The target is TonB from an unclassified Arsenophonus, a protein that in Gram-negative bacteria relays energy to outer membrane transporters. Its sequence is: MSKLASDDHVGVNNNQQTNQIASSSIAIDGPRALRIQHPDYPDRARKLGKEGYVNVLYDIDENGRVVNLEVVDSSPRGLFEREVKRAMNRWYYEKIPAKGLKKTFLFKIDGSINLS

The site lies mainly on beta strands, where the target's hydrophobic L57 and V72 sit among Y53, N55, the acidic E70 and D73, and the basic K102 and K103. The binder is a nanobody, and both chains are numbered sequentially rather than by an antibody scheme. The starting design is: QVQLVESGGGSVQAGGSLRLSCAASGRRVSIYDMAWFRQAPGKERENVAVISWVGGSTYYAESVKGRFTISRDNAKNTVYLQMNSLKPEDTAVYYCAAQFLPNPNYNDPSDWDYWGQGTQVTVSS

Here is the predicted structure of the unmutated complex.
């Protein structure tokens, strides 16, 4: 699962993967994620066997909510962005404002049989 | 998708200088960590320099500190490597690379998301 050693990477697949951010271990500044909801795998993408990624830039406001969410890169375009935005709209962080946070969402059909 | 194209390579005598450019398209370099790697024949690709997207902090391999300078021009969407006091040991193919998520272990090429095709630098005695 780990493509990058210190990555805020969120894996999305047909099998559960624990988001490493769910741990309460915060070593430095910045808000800790308190509630992370993973994006659903889009039905169309799953049926077509499509995998991809979405890179986002976002801020956390004083209420611990995601604001200023921008999809800065994605592939395939138009396939995964809606689910990412829908999930992140429900995320909740410690009430410590932060700017310039990044996440990568990887949409993988994780080694499982395509008939899941 | 970020596309990276290197230029400015060539042959130079030891002690000389070259300036490499990495032109990016499709995305803003200002939101990526950008790096130069190099690969000499028969050797593994190694990190030479990094410029962080946050604050523009830079890192250099010990072998090039004081001689090489990485910089970024966000308006031109271009990253540069100024190479001074070149040595024959600097002979390699030089690659521009980008990563979206910051990673303090700069030396692992597998952590870099996007790569250029490379430009040859040859330093003769």
């Amino acid at each position: 699962m780990s493509k990058l050693a210190s990555d805020d990477h969120v894996g999305v697949n047909n099998n559960q993967q624990t988001n490493q951010i769910a741990s309460s271990s915060i070593a430095i500044d910045g808000p800790r994620a308190l509630r992370i909801q993973h994006p659903d795998y889009p039905d169309r993408a799953r049926k077509l066997g499509k995998e991809g990624y979405v890179n986002v830039l976002y801020d956390i406001d004083e209420n611990g909510r995601v604001v200023n969410l921008e999809v800065v890169d994605s592939s395939p375009r138009g396939l995964f962005e809606r689910e990412v935005k829908r999930a992140m709209n429900r995320w909740y962080y410690e009430k410590i404002p932060a700017k310039g946070l990044k996440k990568t969402f990887l949409f993988k059909i994780d080694g499982s049989i395509n008939l899941s | 998708q970020v596309q990276l194209v290197e230029s400015g390579g060539g042959s130079v005598q030891a002690g000389g200088s070259l300036r490499l450019s990495c032109a990016a398209s499709g995305r803003r370099v200002s939101i990526y960590d950008m790096a130069w790697f190099r690969q000499a024949p028969g050797k593994e690709r190694e990190n030479v320099a990094v410029i962080s997207w946050v604050g523009g902090s830079t890192y250099y391999a010990e072998s090039v500190k004081g001689r090489f300078t990485i910089s970024r021009d966000n308006a031109k969407n271009t990253v540069y490597l100024q190479m001074n006091s070149l040595k024959p040991e600097d002979t390699a193919v030089y690659y521009c690379a980008a990563q979206f998520l910051p990673n303090p272990n700069y030396n692992d090429p597998s952590d870099w998301d996007y790569w250029g095709q490379g430009t040859q630098v040859t330093v003769s005695s």

All structures and outcomes here are computed predictions, and real binding may differ.

At the start, the binder's CDR1 faces the target's acids, with R27 paired to D73 and R28 to E70. The binder's I31, W53 and F100 rest against the surface around target L57, V72 and K102, while binder L101 lies along target K102 to T104. This design is the first lead, and each variant is made from the current lead and compared with it.

The first substitution, P102D in CDR3, gives a poorer predicted binder. The binder's proline only grazes target S6, yet with aspartate the nanobody has no reliable placement. So light a contact explains little, though proline's rigid ring may help shape the loop that carries F100 and L101.

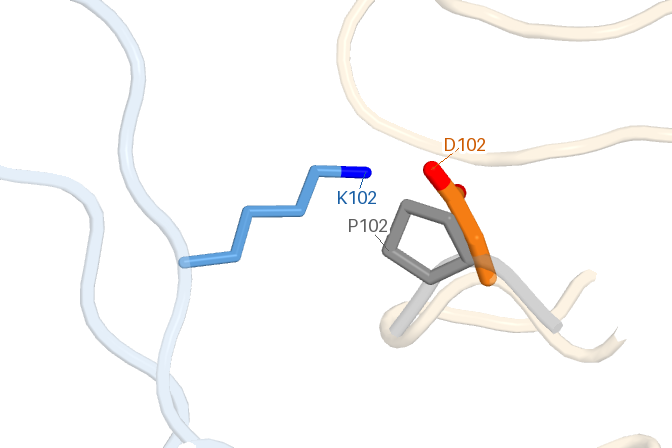
Binder substitution P102D near target K102, with the old side chain in gray, the new one in orange and target residues in blue. These views use one predicted model apiece and draw its polar contacts as dashes; a bond that most other predictions lack is treated as absent in the text.

With R28H in CDR1, the nanobody is a poorer predicted binder. Arginine forms a salt bridge with target E70, whereas the histidine variant cannot be positioned with confidence. Histidine is shorter and mostly uncharged at neutral pH, so it is probably a less suitable partner for the acid.

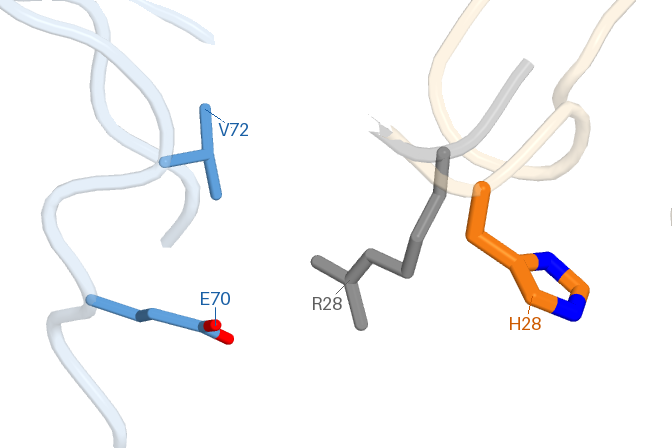
R28H beside target E70 and V72.

Combining R27K and R28K in CDR1 yields a comparable predicted binder, and the starting design remains the current lead. K27 keeps the salt bridge to target D73 but lacks arginine's hydrogen bond to the V72 backbone, and K28 finds no lasting partner. The nanobody shifts, and its Q1 loses a backbone hydrogen bond to target D73. Retaining the positive charges may be what makes these losses tolerable.

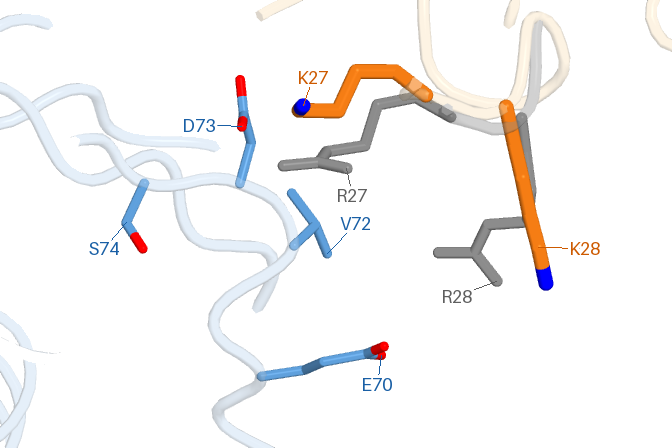
R27K and R28K with target E70, V72, D73 and S74.

R28Q makes a poorer predicted binder. The salt bridge to target E70 is gone, and no well-defined complex emerges. Glutamine is fairly long and can donate hydrogen bonds, so the result suggests that polarity without charge is not enough here.

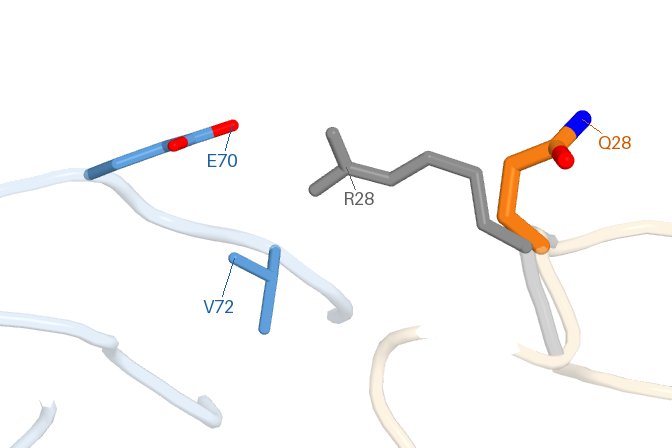
R28Q next to target E70 and V72.

The CDR3 variant F100Y is a poorer predicted binder. Phenylalanine nestles among target N55, V72 and K102, and its backbone hydrogen bonds to K102. With tyrosine, the nanobody's placement becomes uncertain. The only difference is a hydroxyl, which may be awkward to fit or costly to strip of water in this spot.

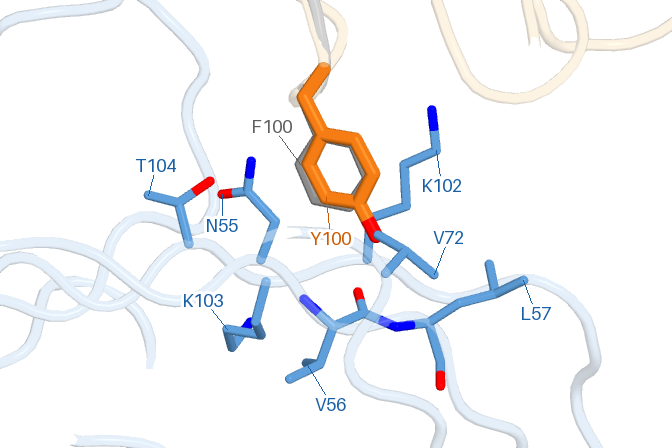
F100Y superimposed on the earlier design's pose, among target N55, V56, L57, V72 and K102.

Together, R27T and I31V in CDR1 produce a far better predicted binder, which becomes the current lead. T27 keeps the hydrogen bond to the target's V72 backbone but gives up arginine's packing and salt bridge with D73. V31, like isoleucine, touches target V72 and bonds through its backbone to K102. The nanobody shifts, bringing its framework V2 against target D73 and taking its L101 off target T104. Smaller side chains may let it settle more comfortably, but this pair alone cannot show which substitution matters.

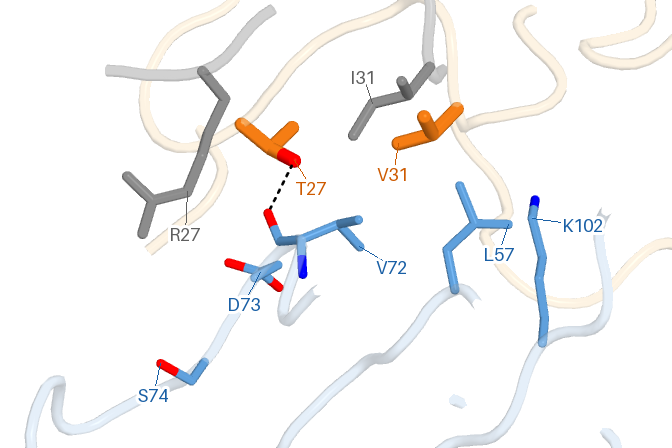
R27T and I31V with target L57, V72, D73, S74 and K102.

D111Y, in CDR3, gives a better predicted binder and is carried forward. Neither aspartate nor tyrosine makes a persistent contact with the target, although elsewhere the binder's Y32 gains a hydrogen bond to target D73. Direct contacts do not explain the improvement, which might come from a change in the loop's shape or charge.

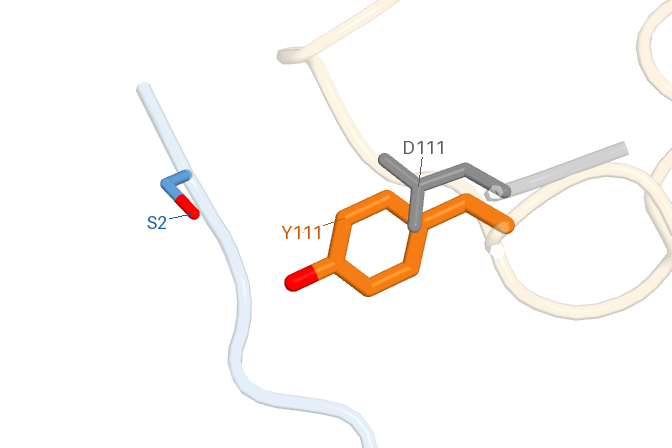
D111Y shown with target S2.

The variant carrying T27L and F100Y is a far poorer predicted binder. Leucine loses threonine's hydrogen bond to the target's V72 backbone and gains nothing stable, while binder V2 leaves target D73. Y100 trades packing against target V56 for a hydrogen bond to its backbone, and binder L101 picks up target S24. Tyrosine at 100 is already unfavorable alone in the starting design, but the larger residue at 27 may share the blame.

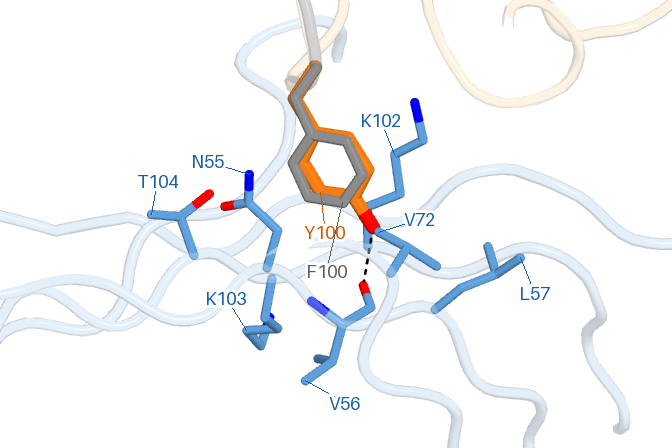
The F100Y half of the pair near target N55, V56, V72 and K102, with the old binder superimposed on the new pose.

R28N leaves the nanobody a much poorer predicted binder. Short, neutral asparagine cannot reproduce the salt bridge to target E70, and no dependable arrangement of the two proteins is found. As with histidine and glutamine, the missing positive charge is the likely cause.

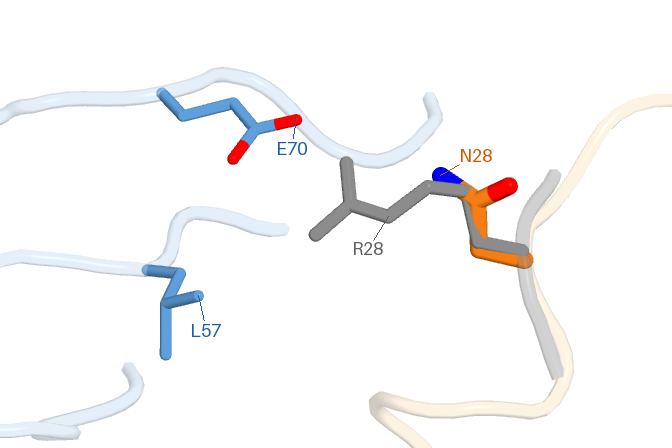
R28N overlaid on the earlier design's pose, beside target L57 and E70.

Restoring isoleucine with V31I gives about as good a predicted binder, so the current lead keeps valine. Both residues lean on target V72 and make the same backbone hydrogen bond to K102. Hydrogen bonds from binder T27, Y32 and Y114 to target V72, D73 and Y53, respectively, disappear at no evident cost. This points to R27T as the main source of the earlier paired gain.

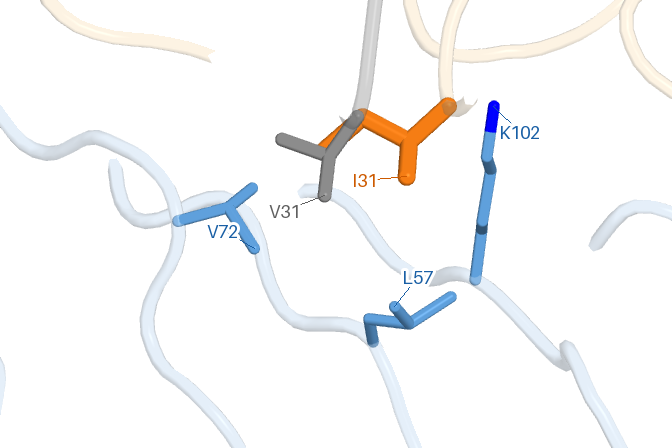
V31I among target L57, V72 and K102.

Y32F in CDR1 makes neither a better nor a poorer predicted binder, and tyrosine stays. Removing the hydroxyl removes the hydrogen bond to target D73, and in the shifted complex the ring merely brushes target D73 and K102. That bond therefore seems dispensable, and is unlikely to account for the benefit of D111Y.

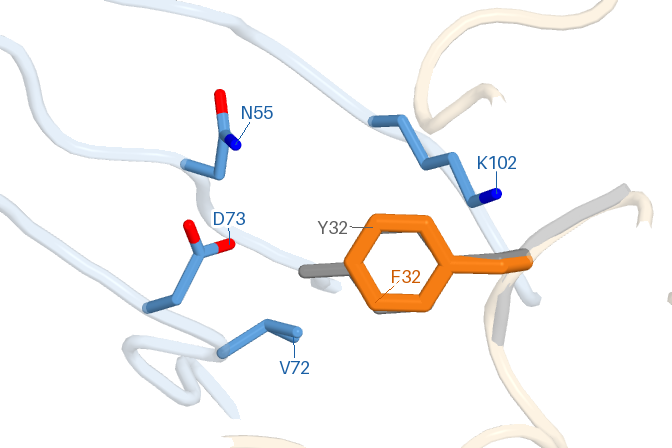
Y32F with target N55, V72, D73 and K102.

Pairing G26N with R28F in CDR1 results in a far poorer predicted binder. Glycine skims target V72 and D73, while asparagine has only a faint contact with target R77. F28 loses the salt bridge to target E70 without finding a steady replacement, and binder Y32 lets go of target D73. The lost charge fits the other results at 28, though replacing a flexible glycine could also strain the loop.

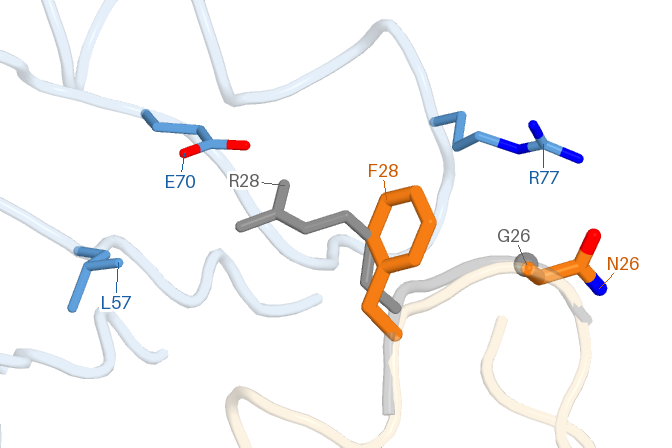
G26N and R28F near target L57, E70 and R77.

In CDR3, L101T gives a poorer predicted binder. Leucine in the current lead lies against target D8, K102 and K103, whereas threonine instead hydrogen bonds to target S6. The nanobody moves, and its Y32 loses the bond to target D73. Lysines have long hydrocarbon stems beneath their charges, and leucine probably covers these better than a small polar residue can.

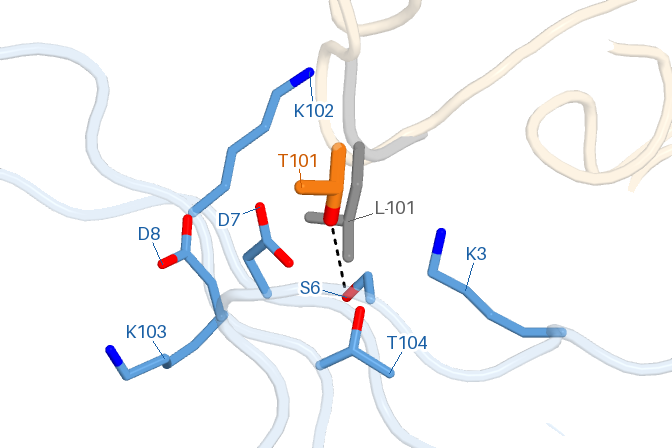
L101T with target S6, D8, K102, K103 and their neighbors.

Y114F, at the end of CDR3, is a better predicted binder and takes over as the current lead. Tyrosine hydrogen bonds to target Y53 and D73, while phenylalanine packs against Y53. As the complex adjusts, binder T27 switches from the target's V72 backbone to D73, both touching it and hydrogen bonding to it, and binder Y32 gains a bond to target N55. Dropping the hydroxyl appears to allow a better fit across two loops.

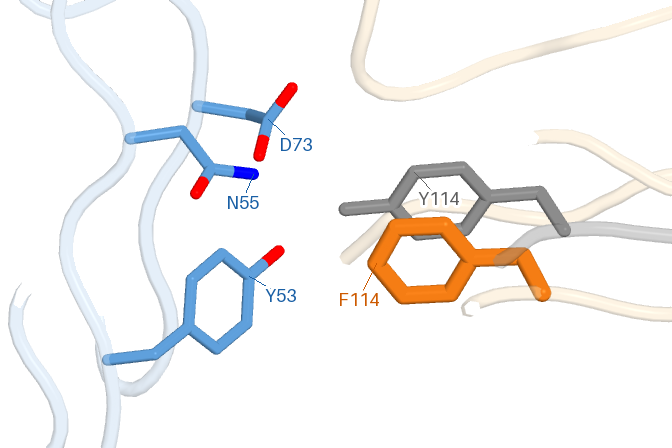
Y114F beside target Y53, N55 and D73.

With F100Q, the design becomes a far poorer predicted binder. The phenyl ring spans target N55, V56, V72 and K102, and without it the nanobody has no convincing position on the target. Flexible, polar glutamine presumably cannot supply the broad nonpolar face that this patch accommodates.

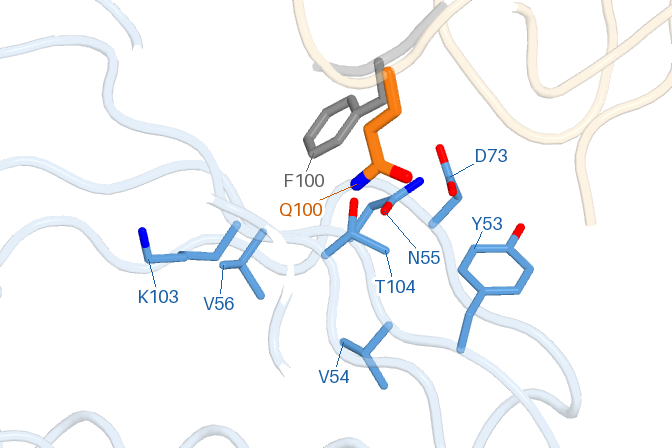
F100Q overlaid on the earlier design's pose, with target Y53, N55, V56, D73 and nearby residues.

T27K is a much poorer predicted binder. Lysine still touches target D73 and replaces threonine's hydrogen bond with a salt bridge, but the nanobody is displaced. Its V2 comes off target D73, its Y32 loses target N55, and its F114 parts from target Y53. The long side chain seems to win one attractive pairing at the expense of the surrounding fit.

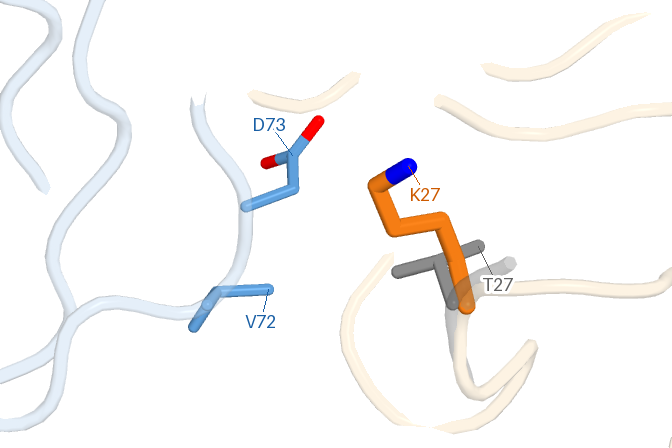
T27K near target V72 and D73, with the old binder superimposed on the new pose.

Returning to the original residue through T27R yields a far poorer predicted binder. Arginine rests on target D73 but hydrogen bonds to the V72 backbone instead. In the shifted complex, binder V2 loses target D73, and binder Y32 meets target V72 while giving up its bond to N55. This single reversal supports the importance of threonine, plausibly because it is compact.

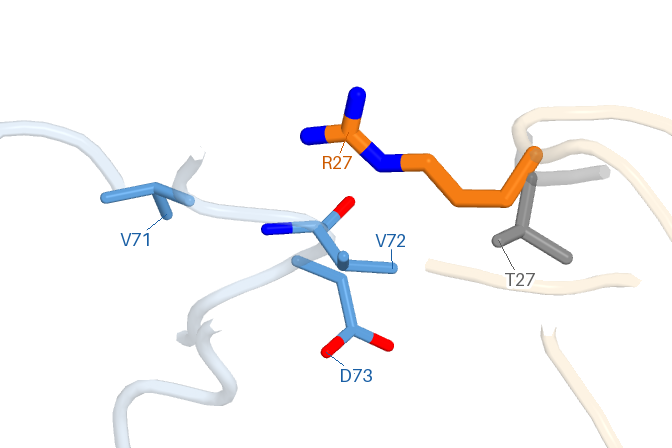
T27R near target V71, V72 and D73, with the old binder overlaid on the new pose.

F100Y combined with F114Y makes a far poorer predicted binder. Y100 keeps the ring's contacts and adds hydrogen bonds to the backbone of target V56 and L57, while Y114 exchanges packing for bonds to target Y53 and D73. Binder T27 swings from target D73 back to the V72 backbone, and binder Y32 loses target N55. Each tyrosine is less favorable than phenylalanine when compared alone, so both may contribute. New hydrogen bonds need not help, since they replace bonds that the same groups could make with water.

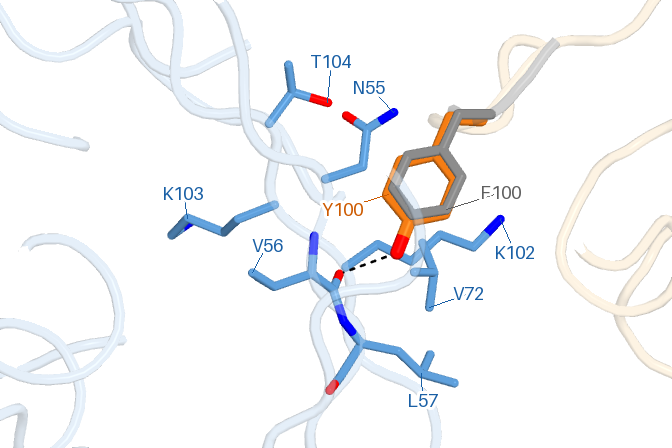
The F100Y half of the pair among target N55, V56, L57, V72 and K102.

The best design overall carries R27T, I31V, D111Y and Y114F. It is a far better predicted binder than the starting nanobody, and its interface is modelled with confidence. Its sequence is: QVQLVESGGGSVQAGGSLRLSCAASGTRVSVYDMAWFRQAPGKERENVAVISWVGGSTYYAESVKGRFTISRDNAKNTVYLQMNSLKPEDTAVYYCAAQFLPNPNYNDPSYWDFWGQGTQVTVSS

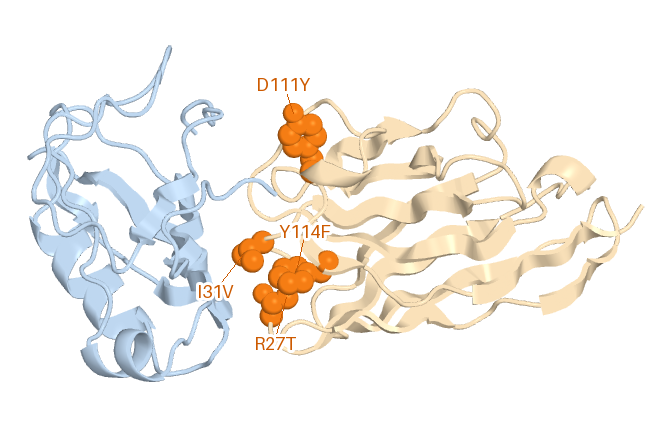
The whole final complex, with the target in pale blue, the binder in pale orange and the side chains that differ from the start as orange spheres.

Against this face of TonB, the predictions favor a nonpolar center with well-placed polar contacts beside it. In the binder's CDR3, that means phenylalanine at 100 against target N55, V56, V72 and K102, leucine at 101 along the target's lysines, and phenylalanine at 114 against target Y53. Binder W53, never varied here, covers target L57, G100 and K102. Proline at binder position 102 and tyrosine at 111 are each preferred to aspartate, apparently for indirect reasons.

In CDR1, the predictions favor a small polar threonine at 27, which shares target D73 with the binder's V2, and a positive charge at 28, where arginine reaches target E70. Position 31 accepts valine or isoleucine, and 32 accepts tyrosine or phenylalanine. The choices to avoid are long side chains at 27, neutral ones at 28, and polar groups at 100, 101 or 114, even when they offer an extra hydrogen bond.